# Shaping a nanobody against a peptidoglycan binding-like domain

A surface that mixes oily side chains with charges of both signs poses a chemical problem: a binder must cover the nonpolar patches without stripping water from charged groups that it cannot pair. The target here, a peptidoglycan binding-like domain-containing protein from Myxococcota, presented such a surface.

Target sequence: MLKMGDRGPRVRVLQEKLVKLGYEPVKVDGIFGQITQWAVLNVQAMFGYTIDGLVGQGTQRLLDAQLGYGWCAKNEDAMLLALKAQGLVGRDRLGATWA

Starting nanobody (VHH): QVQLQESGGGLVQAGGSLRLSCAASGSILFMLFLDWDRQAPGKQRELVATILGFRTIKYADSVKGRFTISRDNAKNTVYLQMNSLKPEDTAVYYCNATQLLPGGRLREYWGQGTQVTVSS

A model of the two together, with the target as the first chain:
Amino acid sequence: MLKMGDRGPRVRVLQEKLVKLGYEPVKVDGIFGQITQWAVLNVQAMFGYTIDGLVGQGTQRLLDAQLGYGWCAKNEDAMLLALKAQGLVGRDRLGATWA
Amino acid sequence: QVQLQESGGGLVQAGGSLRLSCAASGSILFMLFLDWDRQAPGKQRELVATILGFRTIKYADSVKGRFTISRDNAKNTVYLQMNSLKPEDTAVYYCNATQLLPGGRLREYWGQGTQVTVSS
């Protein structure tokens, strides 16, 4: 289980996965800090997992599956839609009428 | 805790420009949404511009093409560049940030607002 405050090569591997998934602000420094936690919370929310920021076996399998499928967080319209489905938007930010 | 403070408002002639700043007391990199809202006298608060996640930007139709939202993560500051201002843009402009927390909770931070007045 990886979490905020952890360090080492396992954290570095996690961070490489998060960067490949499109969480570009994540640094591959082997330090599980606020940016790494933010990315973990975000991916957990996107796929309906418990949003706890803890990288256990379930979250590891999620990350590996999405890397295999080529999923990328850079599709932020899809990200917003997924967050809205989880009740995590607070107000409607979808729709072309904004842009 | 993050505190937001807007600045850069004032009185400007129609057709003029203003740049609003929203300085944060902490990192804005962790924010799920960064927004500018406005509230004109006698009207409901409306979303003007938003940054979604890292790079997706959306605008209200009434300001599209005239306003530009941006961020400087190193300075923890959000900007609203307002060009071709119209009297109907007169409002108090508010900065807002939304943070996703463990447990699936949203925490919102709001500034106190800055007055923009556009004279004809």

All structures and all gains or losses in binding were computed, and none was checked by experiment. Residues were numbered sequentially along each chain, without an antibody numbering scheme. Each variant was built from the running best and compared with it, and every replacement was in the binder.

## The binding loops and the target's Trp38 patch

The first variant combined p.Leu29Ser, p.Phe30Asn and p.Phe33Gly in CDR1 with p.Leu106Thr in CDR3. Binder Leu29 had rested on target Ile35, and Phe30 on target Gln34 and Ile35, with a backbone hydrogen bond to Trp38. Binder Phe33 had met target Leu80, Val89 and Arg93, and Leu106 had met target Leu88 and Val89. The variant scored below the starting design. No reliable binding arrangement emerged, perhaps because so much nonpolar surface had been removed.

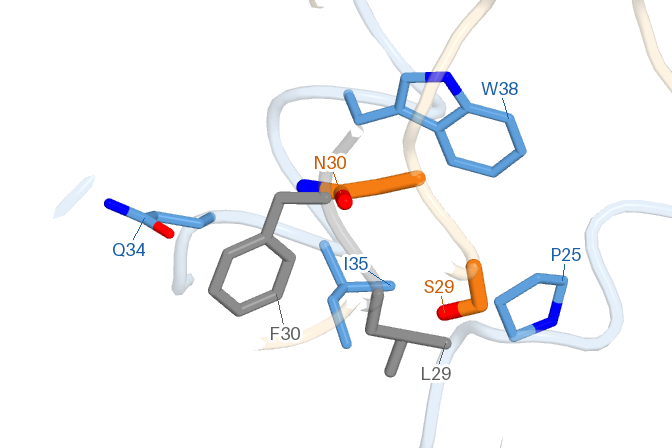
Replacements p.Phe30Asn and p.Leu29Ser near target Pro25, Gln34, Ile35 and Trp38, with old side chains gray, new ones orange and target residues blue. Dashes in these pictures mark polar contacts in a single prediction; a bond that most other predictions lack is treated as absent in the text.

Next came p.Thr56Phe in CDR2 and p.Gly104Lys in CDR3. The threonine had hydrogen-bonded to target Glu76 through both backbone and side chain, while the glycine had grazed target Ile51 and Leu88. The predicted effect was negative. The complex could not be modelled with confidence, so loss of the threonine hydroxyl remained only a possible cause.

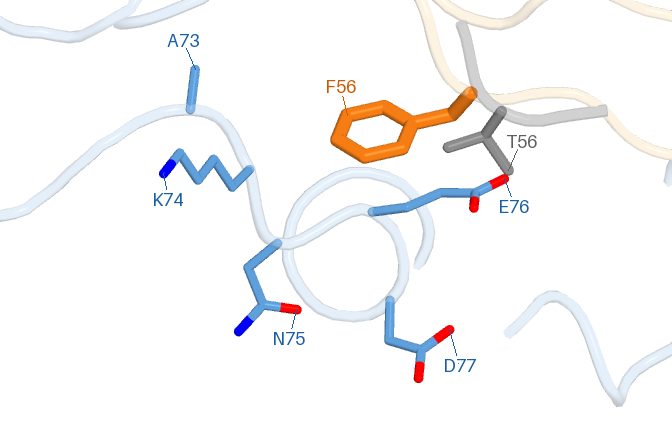
Replacement p.Thr56Phe beside target Lys74, Glu76 and Asp77.

Another variant paired p.Asp35Lys in CDR1 with p.Ile57Gly in CDR2. The aspartate had formed salt bridges with target Arg91 and Arg93, and the isoleucine had just reached target Ala99. This pair was predicted to be harmful, and the binder's placement became uncertain. A lysine facing arginines would be expected to repel them, although the glycine could also have loosened CDR2.

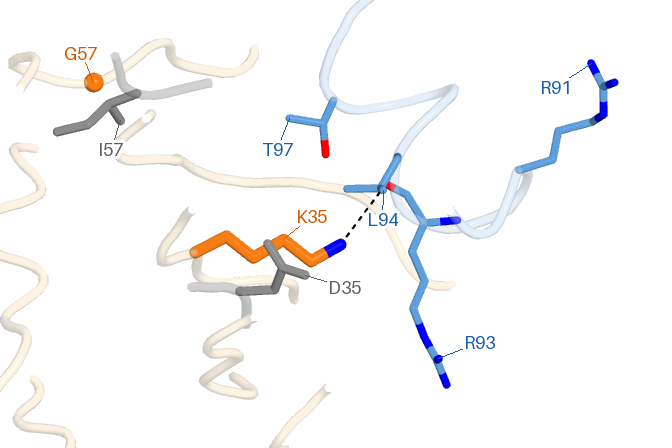
Replacements p.Asp35Lys and p.Ile57Gly with target Arg91, Arg93, Leu94 and Thr97.

The replacement p.Phe30Asn returned with p.Leu106Ala, changing side chains that had lain against target Gln34 and Ile35 and against target Leu88 and Val89, respectively. The variant scored below the starting design and gave no dependable structure. Either replacement could have cost hydrophobic contact.

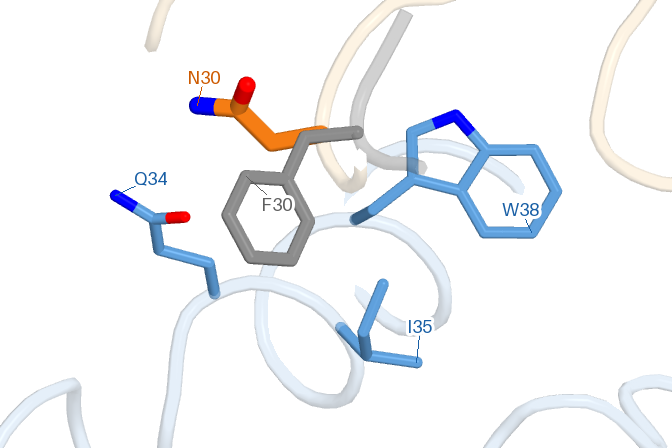
Replacement p.Phe30Asn beside target Gln34, Ile35 and Trp38.

Alone, p.Phe30Val exchanged the same ring, over target Gln34 and Ile35, for a small branched side chain. The predicted effect was strongly positive, and this variant became the running best. Valine kept those contacts and packed against target Trp38 in place of the earlier backbone hydrogen bond, while binder Arg55 gained a hydrogen bond to the backbone of target Lys74. A compact nonpolar group probably fitted this patch better than a bulky ring.

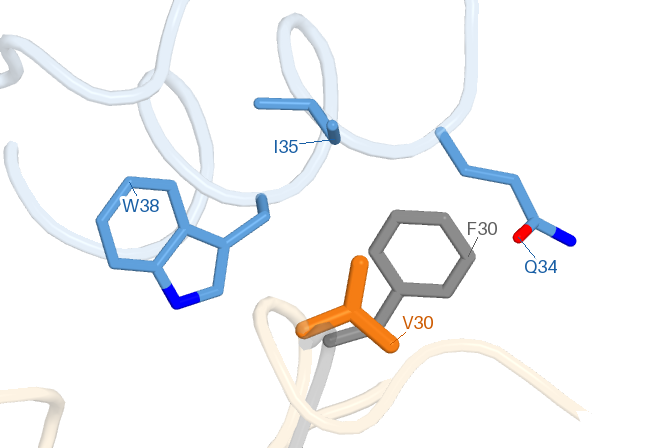
Replacement p.Phe30Val facing target Gln34, Ile35 and Trp38.

## CDR2 and the flanking loops

In CDR2, p.Lys58Tyr replaced a lysine that had formed a salt bridge with target Asp77. It scored far below the running best. Tyrosine leaned on target Trp98, but the salt bridge vanished, as did the packing of binder Phe33 on target Leu80 and binder Leu106 on target Leu88. The aromatic contact apparently could not repay those losses.

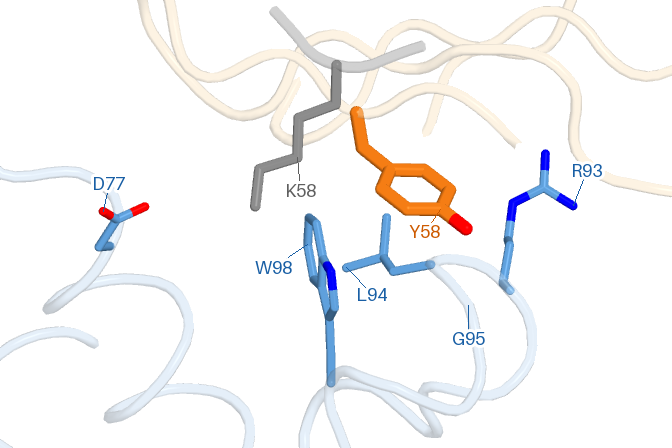
Replacement p.Lys58Tyr near target Asp77, Leu94 and Trp98.

The following variant joined p.Phe33Ile in CDR1 to p.Pro102Asp in CDR3. The phenylalanine had touched target Leu80 and Arg93, and the proline target Leu41 and Asp52. Together they were predicted to be very harmful, leaving no trustworthy model of the complex. A carboxylate beside target Asp52 was one plausible liability, and the missing ring another.

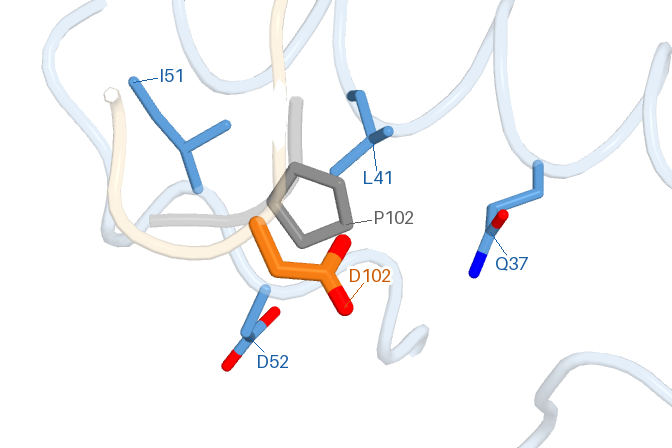
Replacement p.Pro102Asp beside target Leu41, Ile51 and Asp52.

Then p.Leu29Ile in CDR1 accompanied p.Gly53Gln in CDR2. In the running best, the leucine lay on target Pro25 and the glycine only skimmed target Glu76. The variant scored far above the running best, and both replacements were carried forward. Binder Ile29 contacted target Pro25, Ile35 and Trp38, with a backbone hydrogen bond to the tryptophan. Binder Gln53 packed on target Trp38, hydrogen-bonded to it and to target Asn42, and bonded through its backbone to target Glu76. Both seemed to fill space around the tryptophan, though this variant could not divide the credit.

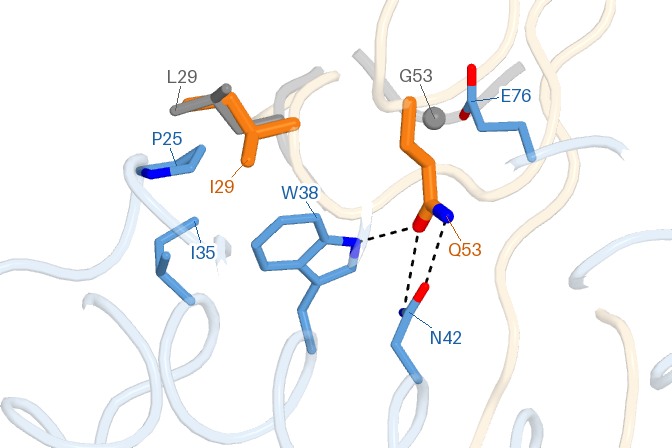
Replacements p.Leu29Ile and p.Gly53Gln among target Pro25, Ile35, Trp38, Asn42 and Glu76.

The reversal p.Gln53Gly came with p.Leu106Ala, altering that hydrogen-bonding glutamine and a leucine now only loosely touching target Leu88, Val89 and Gly90. The predicted effect was strongly negative. Glycine merely brushed target Glu76 and Met79, alanine hardly reached target Leu88, and binder Lys58 lost its salt bridge. The glutamine's hydrogen bonds looked like the larger loss, but the alanine may have contributed.

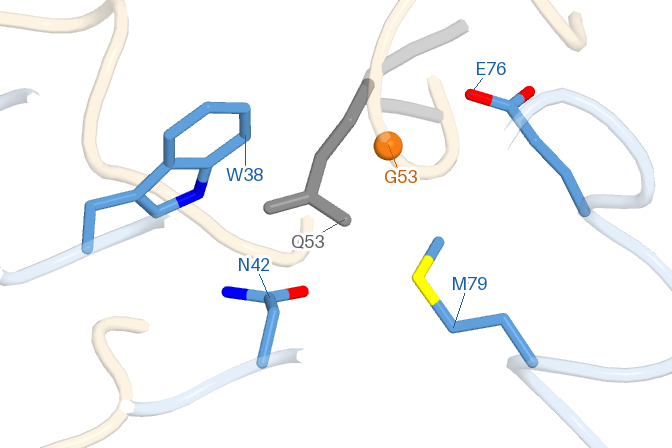
Replacement p.Gln53Gly with target Trp38, Asn42, Glu76 and Met79.

Nearby, p.Arg55Phe changed a residue whose backbone had hydrogen-bonded to target Glu76. It was predicted to be harmless, scoring about level with the running best, and was not kept. The bond persisted, suggesting that the main chain did most of the work here.

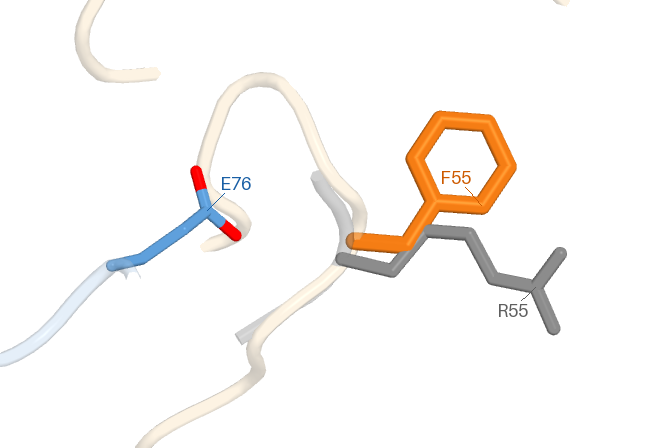
Replacement p.Arg55Phe next to target Glu76.

## The target's Ile51 patch and arginine loop

In CDR3, p.Leu100Val shortened a side chain nestled against target Leu41 and Ile51. This variant scored far below the running best. Valine made only glancing contact with those residues, and new packing of binder Leu47 on target Leu94 did not compensate. The patch probably required leucine's reach as well as its hydrophobicity.

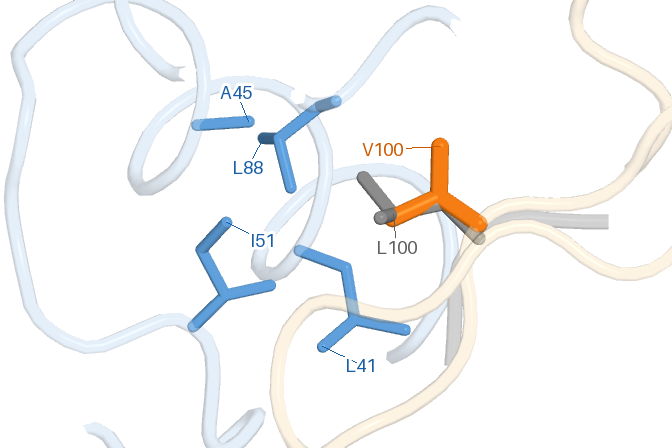
Replacement p.Leu100Val among target Leu41, Ala45, Ile51 and Leu88.

A broader variant combined p.Leu32Val in CDR1 with p.Asn96Arg, p.Gly103Leu and p.Gly104Asp in CDR3. The leucine had lightly touched target Asn42, Met79 and Leu83, the asparagine had hydrogen-bonded to target Arg91, and both glycines had made main-chain hydrogen bonds with target Ile51. The set was predicted to be harmful. Binder Leu103 retained its bond, Asp104 only packed on target Ile51, and binder Val32 had no lasting contact. Binder Arg96 sat close to target Arg93, while binder Asp35 lost its bridge to target Arg91, so charge repulsion may have added to the cost of lost hydrogen bonds.

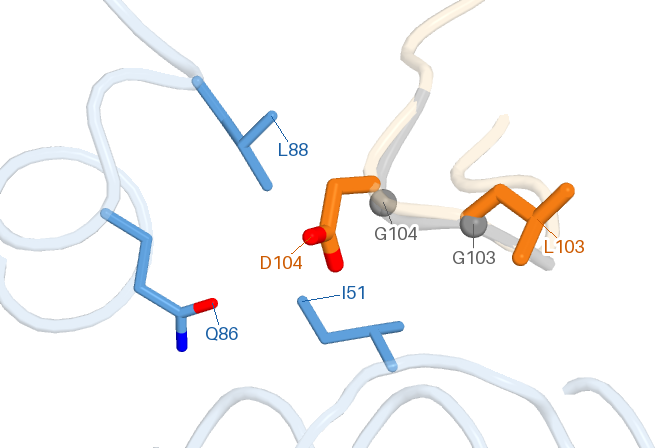
Replacements p.Gly104Asp and p.Gly103Leu near target Ile51, Gln86 and Leu88.

Another set joined p.Asp35Glu in CDR1 to p.Leu52Phe, p.Arg55Phe and p.Tyr59Ile in CDR2. The aspartate had paired with target Arg91 and Arg93, and the leucine had rested on target Glu76 and Leu80. The arginine had its backbone bond to target Glu76, and the tyrosine had no consistent partner. The predicted effect was positive, and all four entered the running best.

Binder Glu35 kept the salt bridges and added packing on target Arg93, while binder Phe52 extended its contacts to target Met79, Leu83 and Trp98. Binder Phe55 lay against target Lys74 and Glu76, and Ile59 grazed target Leu94. Broader packing plausibly outweighed the losses, which included the bridge from binder Lys58 to target Asp77, but no single replacement could be credited.

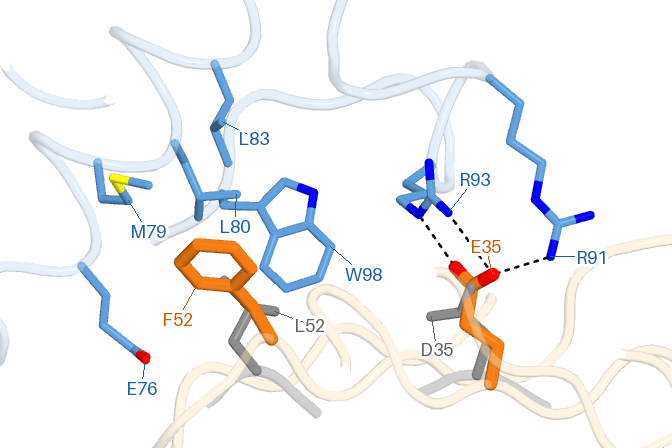
Replacements p.Leu52Phe and p.Asp35Glu with target Met79, Leu80, Leu83, Arg91, Arg93 and Trp98.

## The target's helices around Met79 and Leu41

The next variant carried p.Phe52Asp, p.Phe55Asn, p.Ile59Val and p.Leu100Thr. The first three altered the CDR2 contacts just described, and the leucine had touched target Leu41, Ile51 and Leu88. It scored far below the running best, and the binder could not be placed reliably. Putting polar or charged groups against largely nonpolar patches was the likely problem.

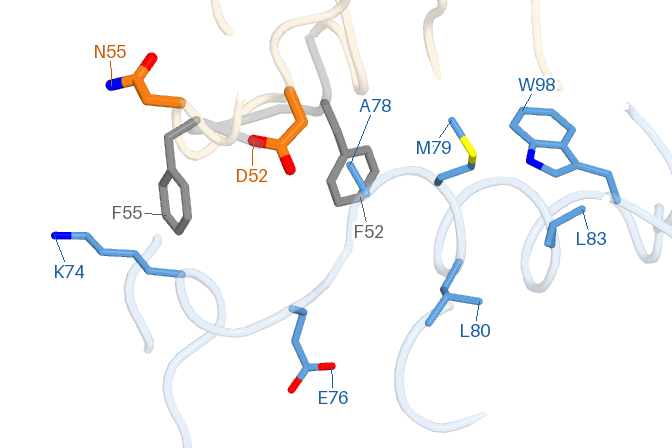
Replacements p.Phe52Asp and p.Phe55Asn near target Lys74, Glu76, Met79, Leu80, Leu83 and Trp98.

With p.Gln53Lys, an amine replaced the amide that had hydrogen-bonded to target Trp38 and Asn42. The predicted effect was negative. Lysine still bonded to target Asn42 and packed on Met79, but lost the bond to Trp38. This fitted the chemistry, since glutamine's side chain can accept a hydrogen bond from an indole and a charged lysine cannot.

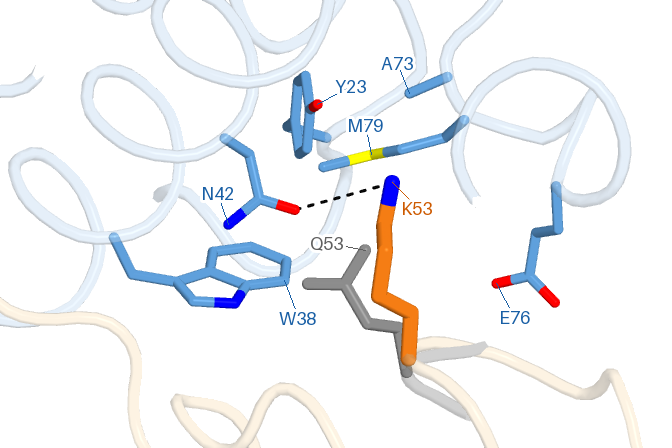
Replacement p.Gln53Lys among target Trp38, Asn42, Glu76 and Met79.

At the end of CDR2, p.Ile59Thr changed a residue in faint contact with target Leu94. The predicted effect was neutral, and the running best retained isoleucine. Threonine touched the same leucine just as faintly, so this position probably contributed little.

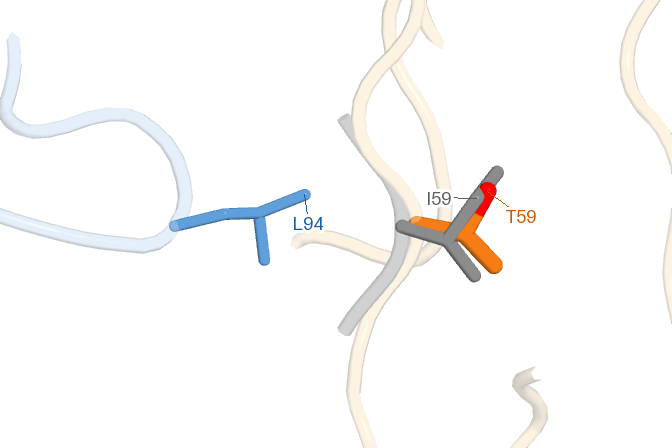
Replacement p.Ile59Thr beside target Leu94.

In CDR3, p.Leu101Pro changed a residue in faint contact with target Leu41 and Ile51. It was predicted to be harmful. Proline's own contacts were similar and did not explain the result. Its ring may have restricted the loop and shifted the binder, since binder Phe52 lost packing on target Met79 and Leu83, and Phe55 on target Lys74.

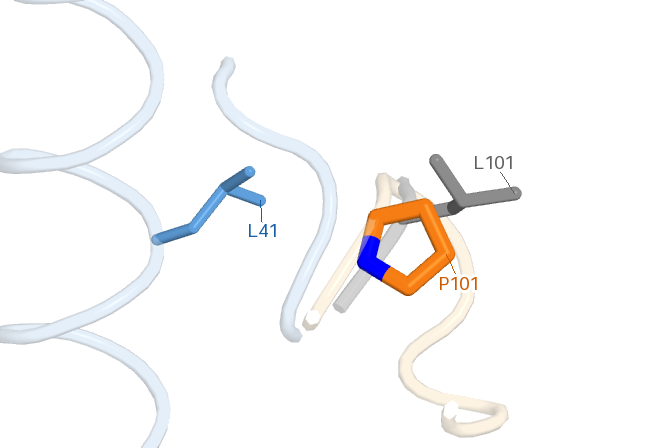
Replacement p.Leu101Pro beside target Leu41.

The pair p.Leu32Phe and p.Leu101Phe enlarged a CDR1 leucine resting on target Leu83 and that same CDR3 leucine. This variant scored below the running best. Binder Phe32 added contact with target Asn42, binder Phe101 stayed peripheral, and binder Thr50 lost its packing on target Trp98. The contacts offered no clear explanation, although the extra bulk may have disturbed the fit.

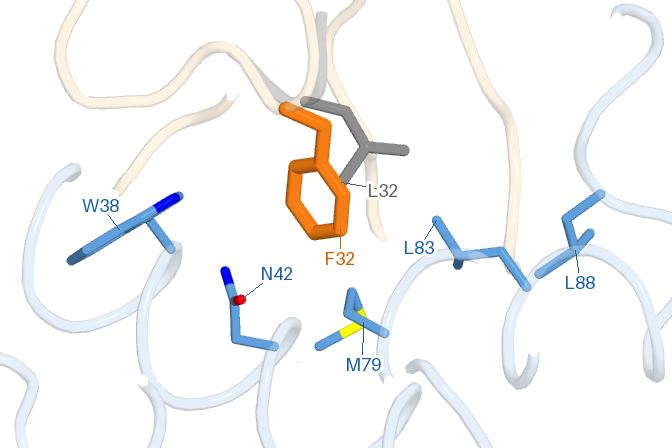
Replacement p.Leu32Phe near target Trp38, Asn42, Met79 and Leu83.

## The whole interface

The overall best design carried p.Leu29Ile, p.Phe30Val, p.Asp35Glu, p.Leu52Phe, p.Gly53Gln, p.Arg55Phe and p.Tyr59Ile. It scored far above the starting design in predicted binding, and its interface was modelled with confidence.

Final sequence: QVQLQESGGGLVQAGGSLRLSCAASGSIIVMLFLEWDRQAPGKQRELVATIFQFFTIKIADSVKGRFTISRDNAKNTVYLQMNSLKPEDTAVYYCNATQLLPGGRLREYWGQGTQVTVSS

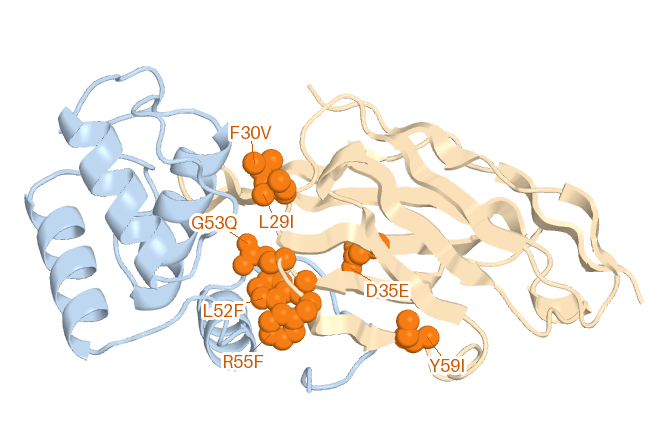
The whole final complex, with the target pale blue, the binder pale orange and side chains that differ from the start as orange spheres.

Around target Trp38, the predictions favored branched nonpolar side chains at binder positions 29 and 30, with a glutamine at 53 to hydrogen-bond to target Trp38 and Asn42. The preferred design covered the target's Leu80 region with phenylalanines at binder positions 33 and 52, and reached target Leu41 and Ile51 with binder Leu100. Its acidic residues at 35 and 37 faced the target's arginine loop. Hydrogen bonds tied binder residues 54 to 56 to target Glu76, and binder Gly103 and Gly104 to target Ile51. Binder positions 55 and 59 tolerated the single replacements tried.

The predictions argued against valine at binder position 100, lysine at 53, tyrosine at 58 and proline at 101. Less directly, because these came in combinations, they also disfavored positive charges near target Arg91 and Arg93, and small polar or acidic side chains in place of the binder's hydrophobic contacts.